The target was the exonuclease domain of human ERI1 exoribonuclease 3.

Target sequence: FLVLDFEATCDKPQIHPQEIIEFPILKLNGRTMEIESTFHMYVQPVVHPQLTPFCTELTGIIQAMVDGQPSLQQVLERVDEWMAKEGLLDPNVKSIFVTCGDWDLKVMLPGQCQYLGLPVADYFKQWINLKKAYSFAMGCWPKNGLLDMNKGLSLQHIGRPHSGIDDCKNIANIM

Starting minibinder sequence: SDDSDDDDDEYERLQRAMEALYEEAEEQLDRETAGRKLTRRERLRIYLQILADLKDELRKARQ

Co-folded model of the target and the binder:
């Protein structure tokens, strides 16, 4: 399993386009659910290069964390290299992304890739929505996402809410 | 940018195929766990494994 949870530029009212600023992926063993490898990069936004105060307050990502970081295109190239290094591009190896909701891989990544004229890699085109899986297994919809899923499983929240890497750790702990 | 692009059409088809697997996986979960007492977390883990297996079977069938 490949646990993913983006953070992106945001504001109230919402800015357009939104841009990914944190790109975390956890590789979990499909049997043990132990974390085997981590990909984690910050991404420099280009259309709206200055983070809004709202974005920083929500995500904990400050300007210095994204300044000088690679572009989304360069980060996607590094993701593909990491996928290859981990043996995840082998057609005999079973893998699938897991996200909390559909936004990351249905809306955010395809939308930014379309804006930039970038292809979406095939491995991003199918994922498990953990909220749906939880709902089918537990018989209830987790309205507040990770908070409700942790509560329903009697799990403690790990780290900072709306930190991409910490949210990935919570997703992994639920699994 | 065109919904009729081969990549875009495949993307939409893959998403619809994945959405269909949730109900199939629930049926398979019920069959595999019939008469067993499982924790809620154990039930979730089995469901996730079924979803992953069904996705991989679908991927292989389309190649």
């Amino acid at each position: 399993f490949l646990v993913l949870d983006f953070e992106a530029t945001c504001d109230k009212p919402q800015i357009h386009p939104q841009e990914i600023i944190e790109f975390p992926i956890l590789k979990l063993n499909g049997r043990t659910m132990e974390i085997e490898s981590t990909f984690h990069m910050y991404v420099q936004p280009v259309v709206h290069p200055q983070l809004t105060p709202f974005c920083t307050e929500l995500t904990g990502i400050i300007q210095a964390m994204v300044d000088g970081q690679p572009s989304l295109q360069q980060v996607l190239e590094r993701v593909d290299e990491w996928m290859a290094k981990e043996g995840l591009l082998d057609p005999n190896v079973k893998s699938i992304f897991v996200t909390c909701g559909d936004w990351d891989l249905k809306v955010m990544l395809p939308g930014q890739c379309q804006y930039l004229g970038l292809p979406v890699a095939d491995y991003f085109k199918q994922w498990i929505n953990l909220k749906k899986a939880y709902s089918f297994a537990m018989g209830c919809w987790p309205k507040n996402g990770l908070l409700d899923m942790n509560k329903g499983l009697s799990l403690q929240h790990i780290g900072r809410p709306h930190s991409g890497i910490d949210d990935c750790k919570n997703i992994a702990n639920i699994m | 940018s065109d919904d009729s692009d081969d990549d875009d059409d495949e993307y939409e088809r893959l998403q619809r195929a994945m959405e269909a697997l949730y109900e199939e996986a629930e049926e398979q979960l019920d069959r595999e766990t019939a008469g067993r007492k499982l924790t809620r977390r154990e039930r979730l883990r089995i469901y996730l494994q079924i979803l992953a297996d069904l996705k991989d079977e679908l991927r292989k069938a389309r190649q």

The structures and the effects of every sequence change were inferred from computational predictions, not measured.

The first mutant, Y22→N + E26→W + Y47→F, scored slightly below the starting design, which remained the working design. On binder helix 1, Y22 had hydrogen-bonded to the backbone of target N129 and rested against K132 and F136, whereas asparagine kept only the F136 contact. Binder W26 and F47 touched the same residues as their predecessors. The shorter side chain at 22 was a plausible cause, though the three changes could not be separated.

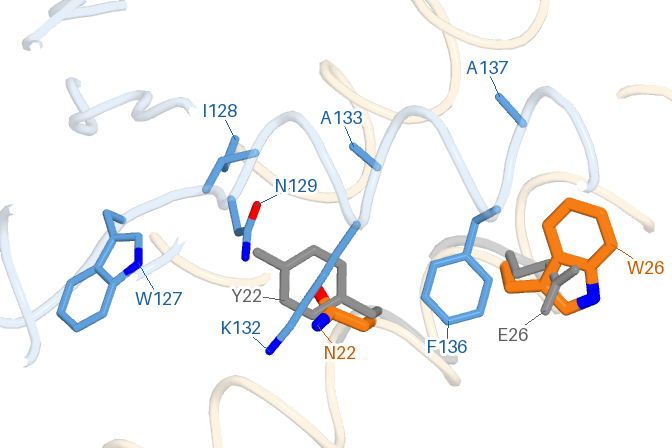
Binder changes Y22→N + E26→W near target N129, K132 and F136, with old side chains in gray, new ones in orange and target residues in blue. Only one of the repeated predictions is pictured each time, with dashes for its possible hydrogen bonds; the text goes by what most predictions agree on, which may be fewer bonds.

With Q15→L, the modelled interface improved slightly, and this became the working design. Both side chains at this helix 1 position lay against target W127, and nonpolar leucine probably suited the indole ring better than an amide did. Binder K55 also gained contact with W127, and binder M18 with target Q126.

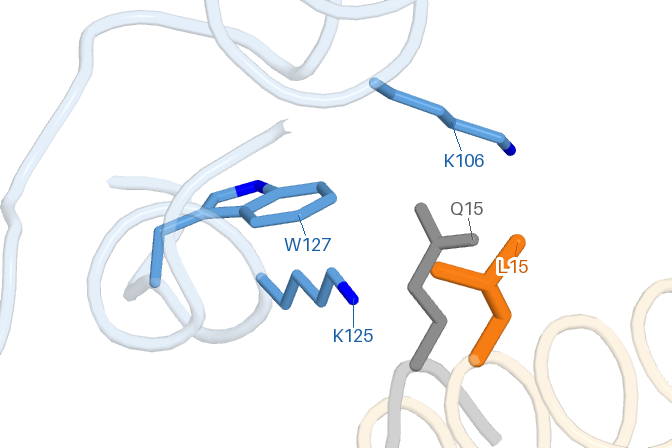
Binder change Q15→L beside target K106, K125 and W127.

D53→Y + R59→L was predicted to destabilize the complex severely and was dropped. On binder helix 2, D53 had formed a salt bridge with target K94, while R59 had leaned on target Q126. Tyrosine cannot supply the charge for that bridge, but the mutant could not be placed reliably on the target, so neither change could be singled out.

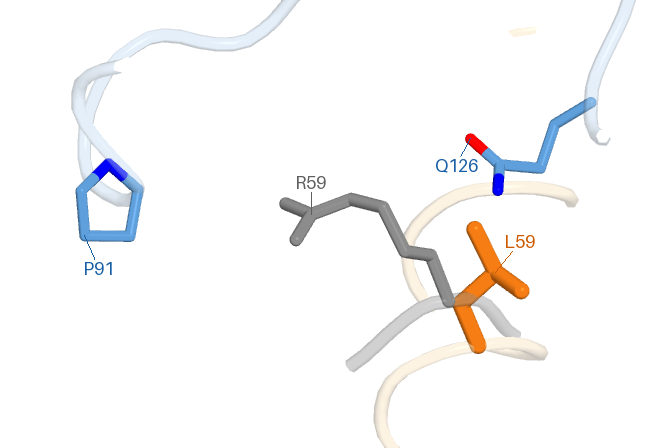
Binder change R59→L with target P91 and Q126.

Y11→F + E26→K + Y47→F scored about level with the working design and was not kept. Binder Y11 had only grazed target L105, K106 and W127, and F11 made no consistent contact. Binder K26 still touched target F136 despite the reversed charge, and F47 retained the tyrosine's contacts with target A133, F136 and A137. Little packing changed at these sites, which fit the outcome.

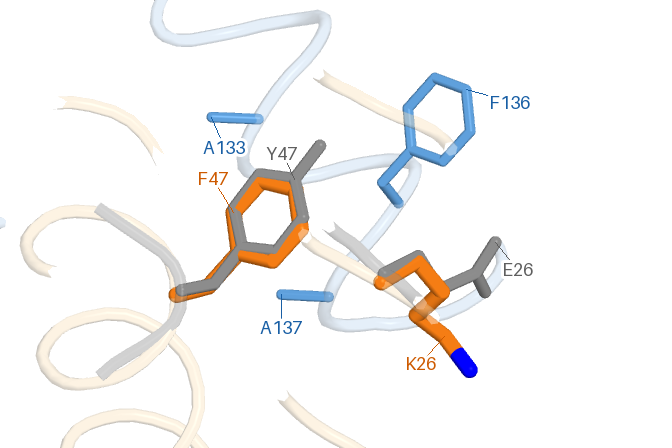
Binder changes E26→K + Y47→F next to target A133, F136 and A137.

When Y22→N was made alone, the modelled interface deteriorated, so tyrosine stayed. The hydrogen bond to the backbone of target N129 disappeared, along with the packing against K132, A133 and F136. Asparagine can form hydrogen bonds too, but it was presumably too short to reach that backbone, and it had no ring to cover the neighboring surface.

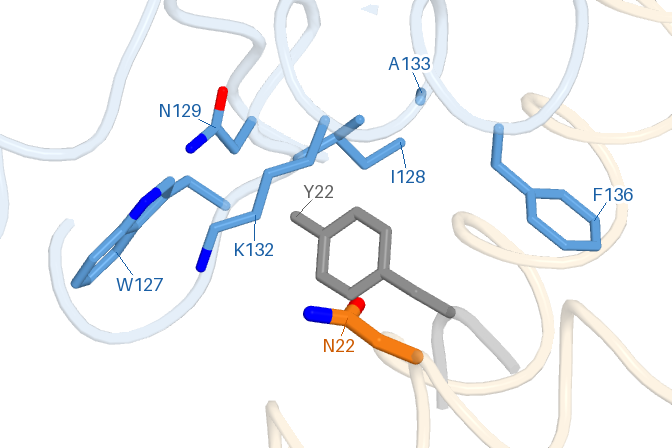
Binder change Y22→N near target N129, K132, A133 and F136.

Y11→E + E19→W scored far below the working design and was discarded. Binder E19, on helix 1, had formed a salt bridge with target K132, although it also sat near the like-charged target D102. Tryptophan removed the charge and added bulk, while glutamate put a new charge at the loosely engaged position 11. Either could have contributed, and the mutant's position on the target was too uncertain to tell.

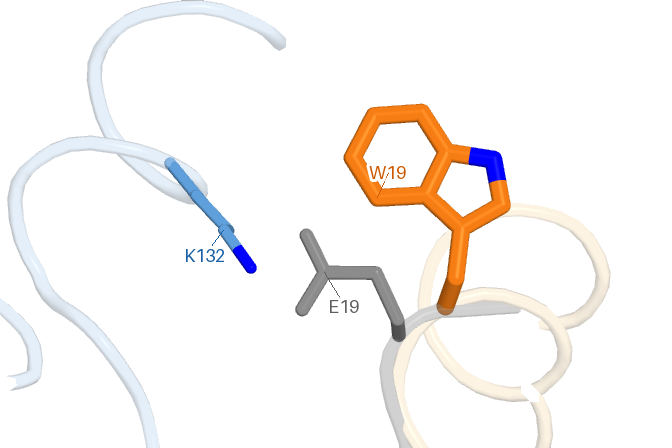
Binder change E19→W beside target K132.

For L15→Q + Q49→M + A52→F, the prediction was a destabilized complex, and the working design stood. On binder helix 2, M49 exchanged glutamine's contact with target F1 and hydrogen bond to the G30 backbone for packing against target R31 and M33. Binder F52 kept alanine's contact with target F1 and also reached K94, S95 and I96. The wider contact may not have offset losing the hydrogen bond and undoing the helpful leucine at 15.

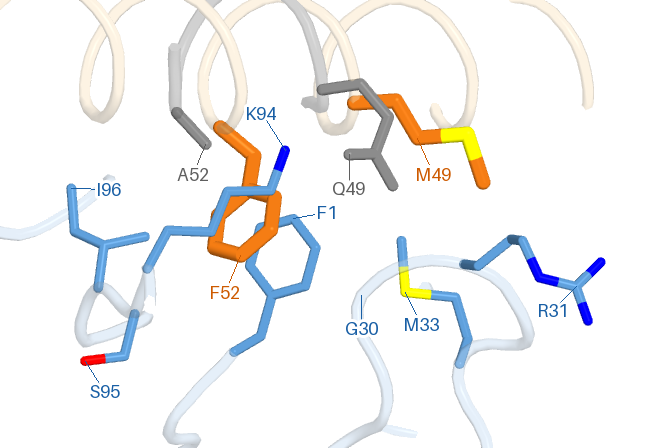
Binder changes Q49→M + A52→F among target F1, G30, M33, K94 and I96.

I46→K left the modelled interface essentially as good as before and was not carried forward. Neither side chain at this helix 2 position engaged the target consistently, which probably explained why a charge could replace a hydrophobic group there.

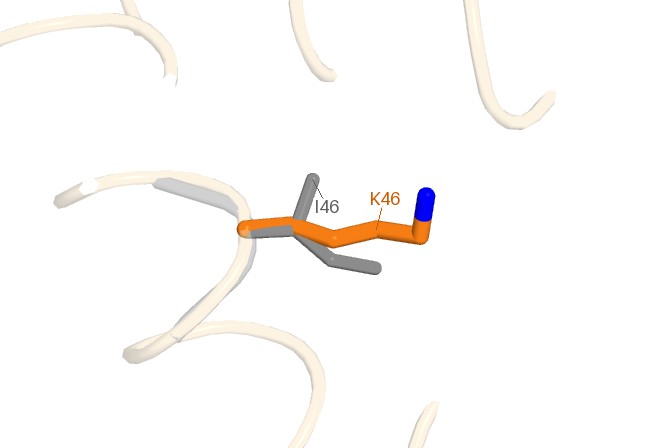
Binder change I46→K, with no target residue close enough to be drawn.

A20→E + Y47→F + K55→M was predicted to stabilize the complex greatly, and all three changes entered the working design. Binder position 20 stayed clear of the target, and F47 kept target A133 and F136 while losing A137. On helix 2, M55 lay against target I96 and I128 as lysine had, with a backbone hydrogen bond to Q126 replacing the one to W127. Binder L58 and R59 also made new interactions with target Q126. Methionine offers a flexible chain much like lysine's without putting a charge against two isoleucines. That made it the likeliest source of the gain, although it was not tested alone.

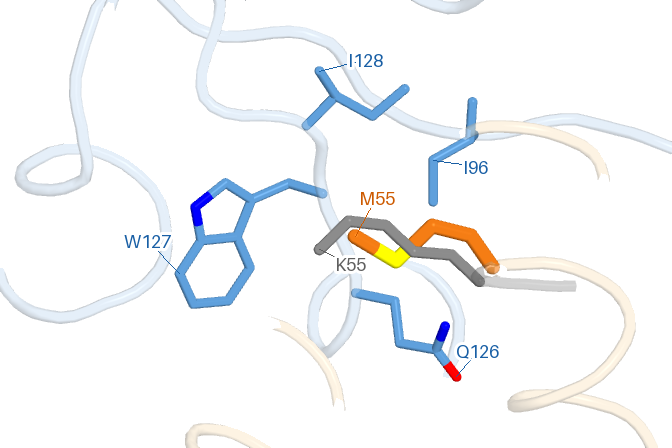
Binder change K55→M against target I96, Q126, W127 and I128.

Q49→W + A52→M made no appreciable difference to predicted stability and was left out. Binder W49 preserved the interactions with target F1 and the G30 backbone and added M33, while binder M52 reached target I96 as well as F1. However, binder M55 lost contact with target I128, so the larger side chains may simply have redistributed the packing.

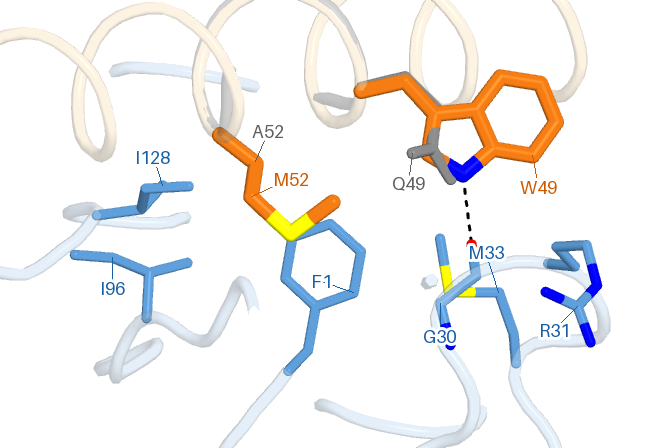
Binder changes Q49→W + A52→M near target F1, G30, M33, I96 and I128.

The R40→P mutant scored much the same as the working design, which kept its arginine. Proline touched target M138 just as arginine had, suggesting that this contact did not need a long, charged side chain. Proline usually disrupts helices, but may have been tolerated this early in helix 2.

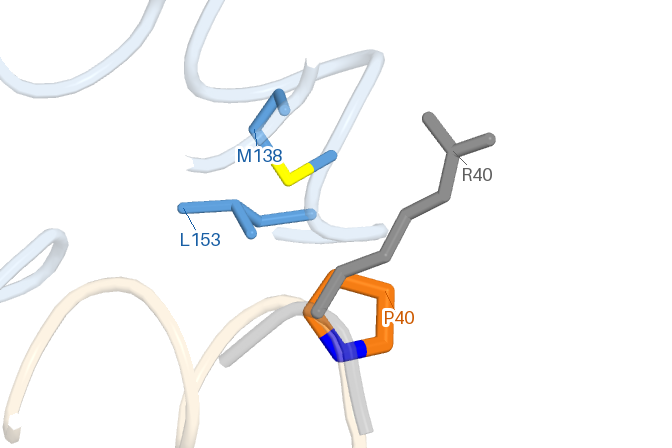
Binder change R40→P with target M138 and L153.

With R43→W, the modelled interface deteriorated sharply, and the change was rejected. Binder R43, on helix 2, had rested against target A137 and hydrogen-bonded to its backbone. A rigid indole probably could not reproduce arginine's reach and bonding geometry, although the prediction gave no dependable arrangement of the mutant complex to confirm this.

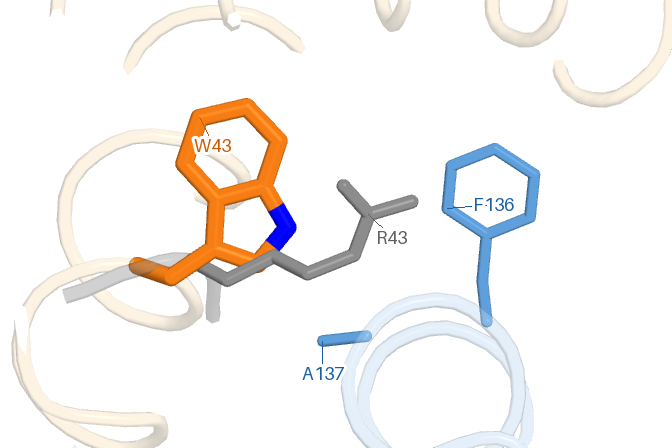
Binder change R43→W beside target F136 and A137.

M55→W scored far below the working design, so methionine was retained. Tryptophan touched target I96 and Q126 but lost I128 and the backbone hydrogen bond to Q126. On helix 1, binder L14 and M18 also came away from target Q126. The ring was probably too bulky for this site and disturbed how both helices sat, so being hydrophobic did not seem to be enough.

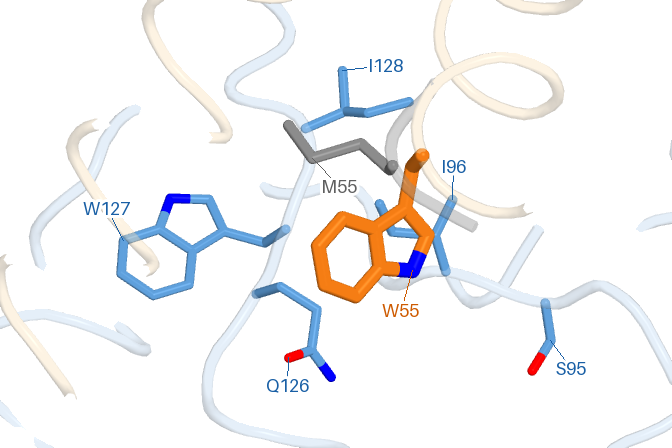
Binder change M55→W among target I96, Q126, W127 and I128.

R41→W was predicted to destabilize the complex slightly and was not adopted. From helix 2, binder R41 had hydrogen-bonded to the backbones of target N173 and I174. Tryptophan instead bonded to the backbone of target L153 and lay against L153 and L155. These new contacts may have made up for much, but not all, of what was lost.

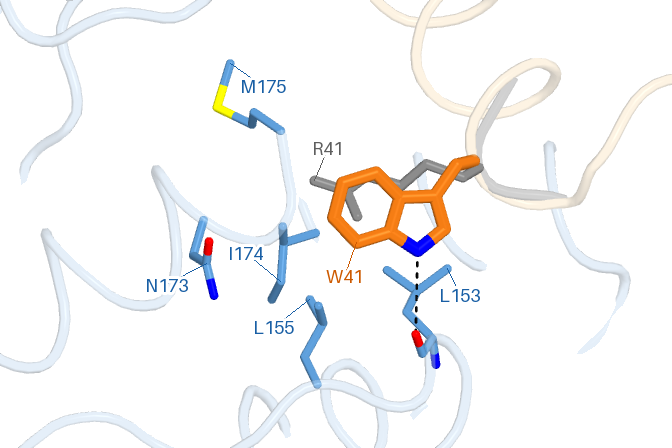
Binder change R41→W near target L153, L155, N173 and I174.

Y11→F + F47→Y scored slightly above the working design and replaced it. Binder position 11 gave up a hydrogen bond to the backbone of target K106 and settled against K125 and W127. The restored binder Y47 regained target A137 alongside A133 and F136. Either gain in packing could have helped. F11 had found no lasting contact in the earlier triple mutant, so its role appeared to depend on the surrounding sequence.

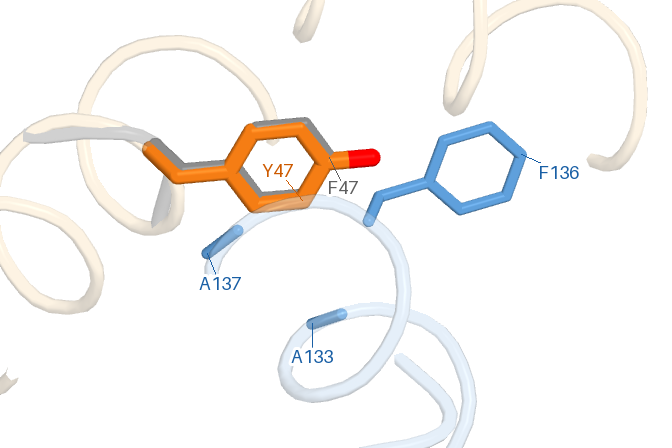
Binder change F47→Y against target A133, F136 and A137.

After Y22→L, the modelled interface deteriorated drastically, and tyrosine was kept. Leucine had neither a hydroxyl to bond to the backbone of target N129 nor a flat ring to span K132, A133 and F136, and no trustworthy placement of this mutant emerged. Together with the asparagine result, this suggested that the site needed tyrosine's combination of reach, ring and polar tip.

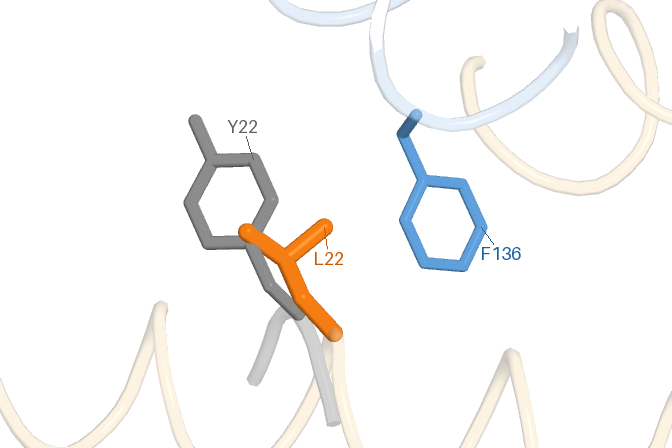
Binder change Y22→L near target F136, with the old binder laid onto the new pose.

The best design overall carried Y11→F + Q15→L + A20→E + K55→M. It scored far above the starting design, and its interface was predicted with confidence.

Final sequence: SDDSDDDDDEFERLLRAMEELYEEAEEQLDRETAGRKLTRRERLRIYLQILADLMDELRKARQ

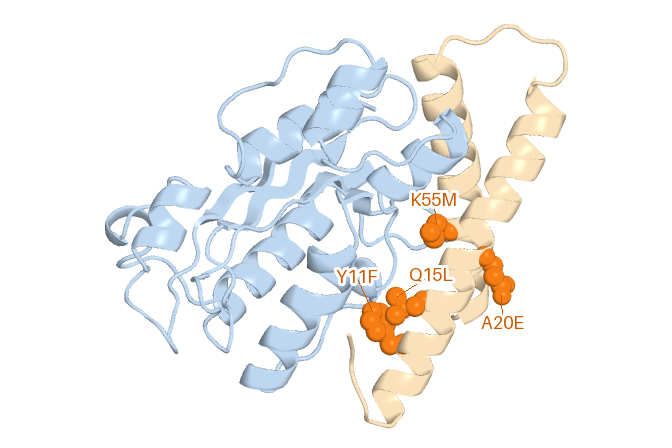
The whole final complex, with the target in pale blue, the binder in pale orange and the side chains that differ from the start as orange spheres.

For this target, the predictions favored nonpolar side chains over the patch formed by target I96, W127 and I128. On the binder, that meant leucine at 15 and probably methionine at 55, with weaker evidence for phenylalanine at 11. Against the target helix running from K132 to A137, they favored binder tyrosine at 22 and arginine at 43, each combining packing with a hydrogen bond to the target backbone, while either tyrosine or phenylalanine served at 47. Arginine was mildly preferred to tryptophan at 41. The salt bridges from binder E19 to target K132 and from binder D53 to target K94 also looked worth keeping, though each was removed only alongside another change.

The predictions argued against shortening binder Y22 to asparagine or leucine, and against tryptophan at 43 or 55. Extra bulk at 49 and 52 added contacts without an evident predicted benefit. Binder positions 40 and 46 tolerated the changes tried and looked like the safer places to vary.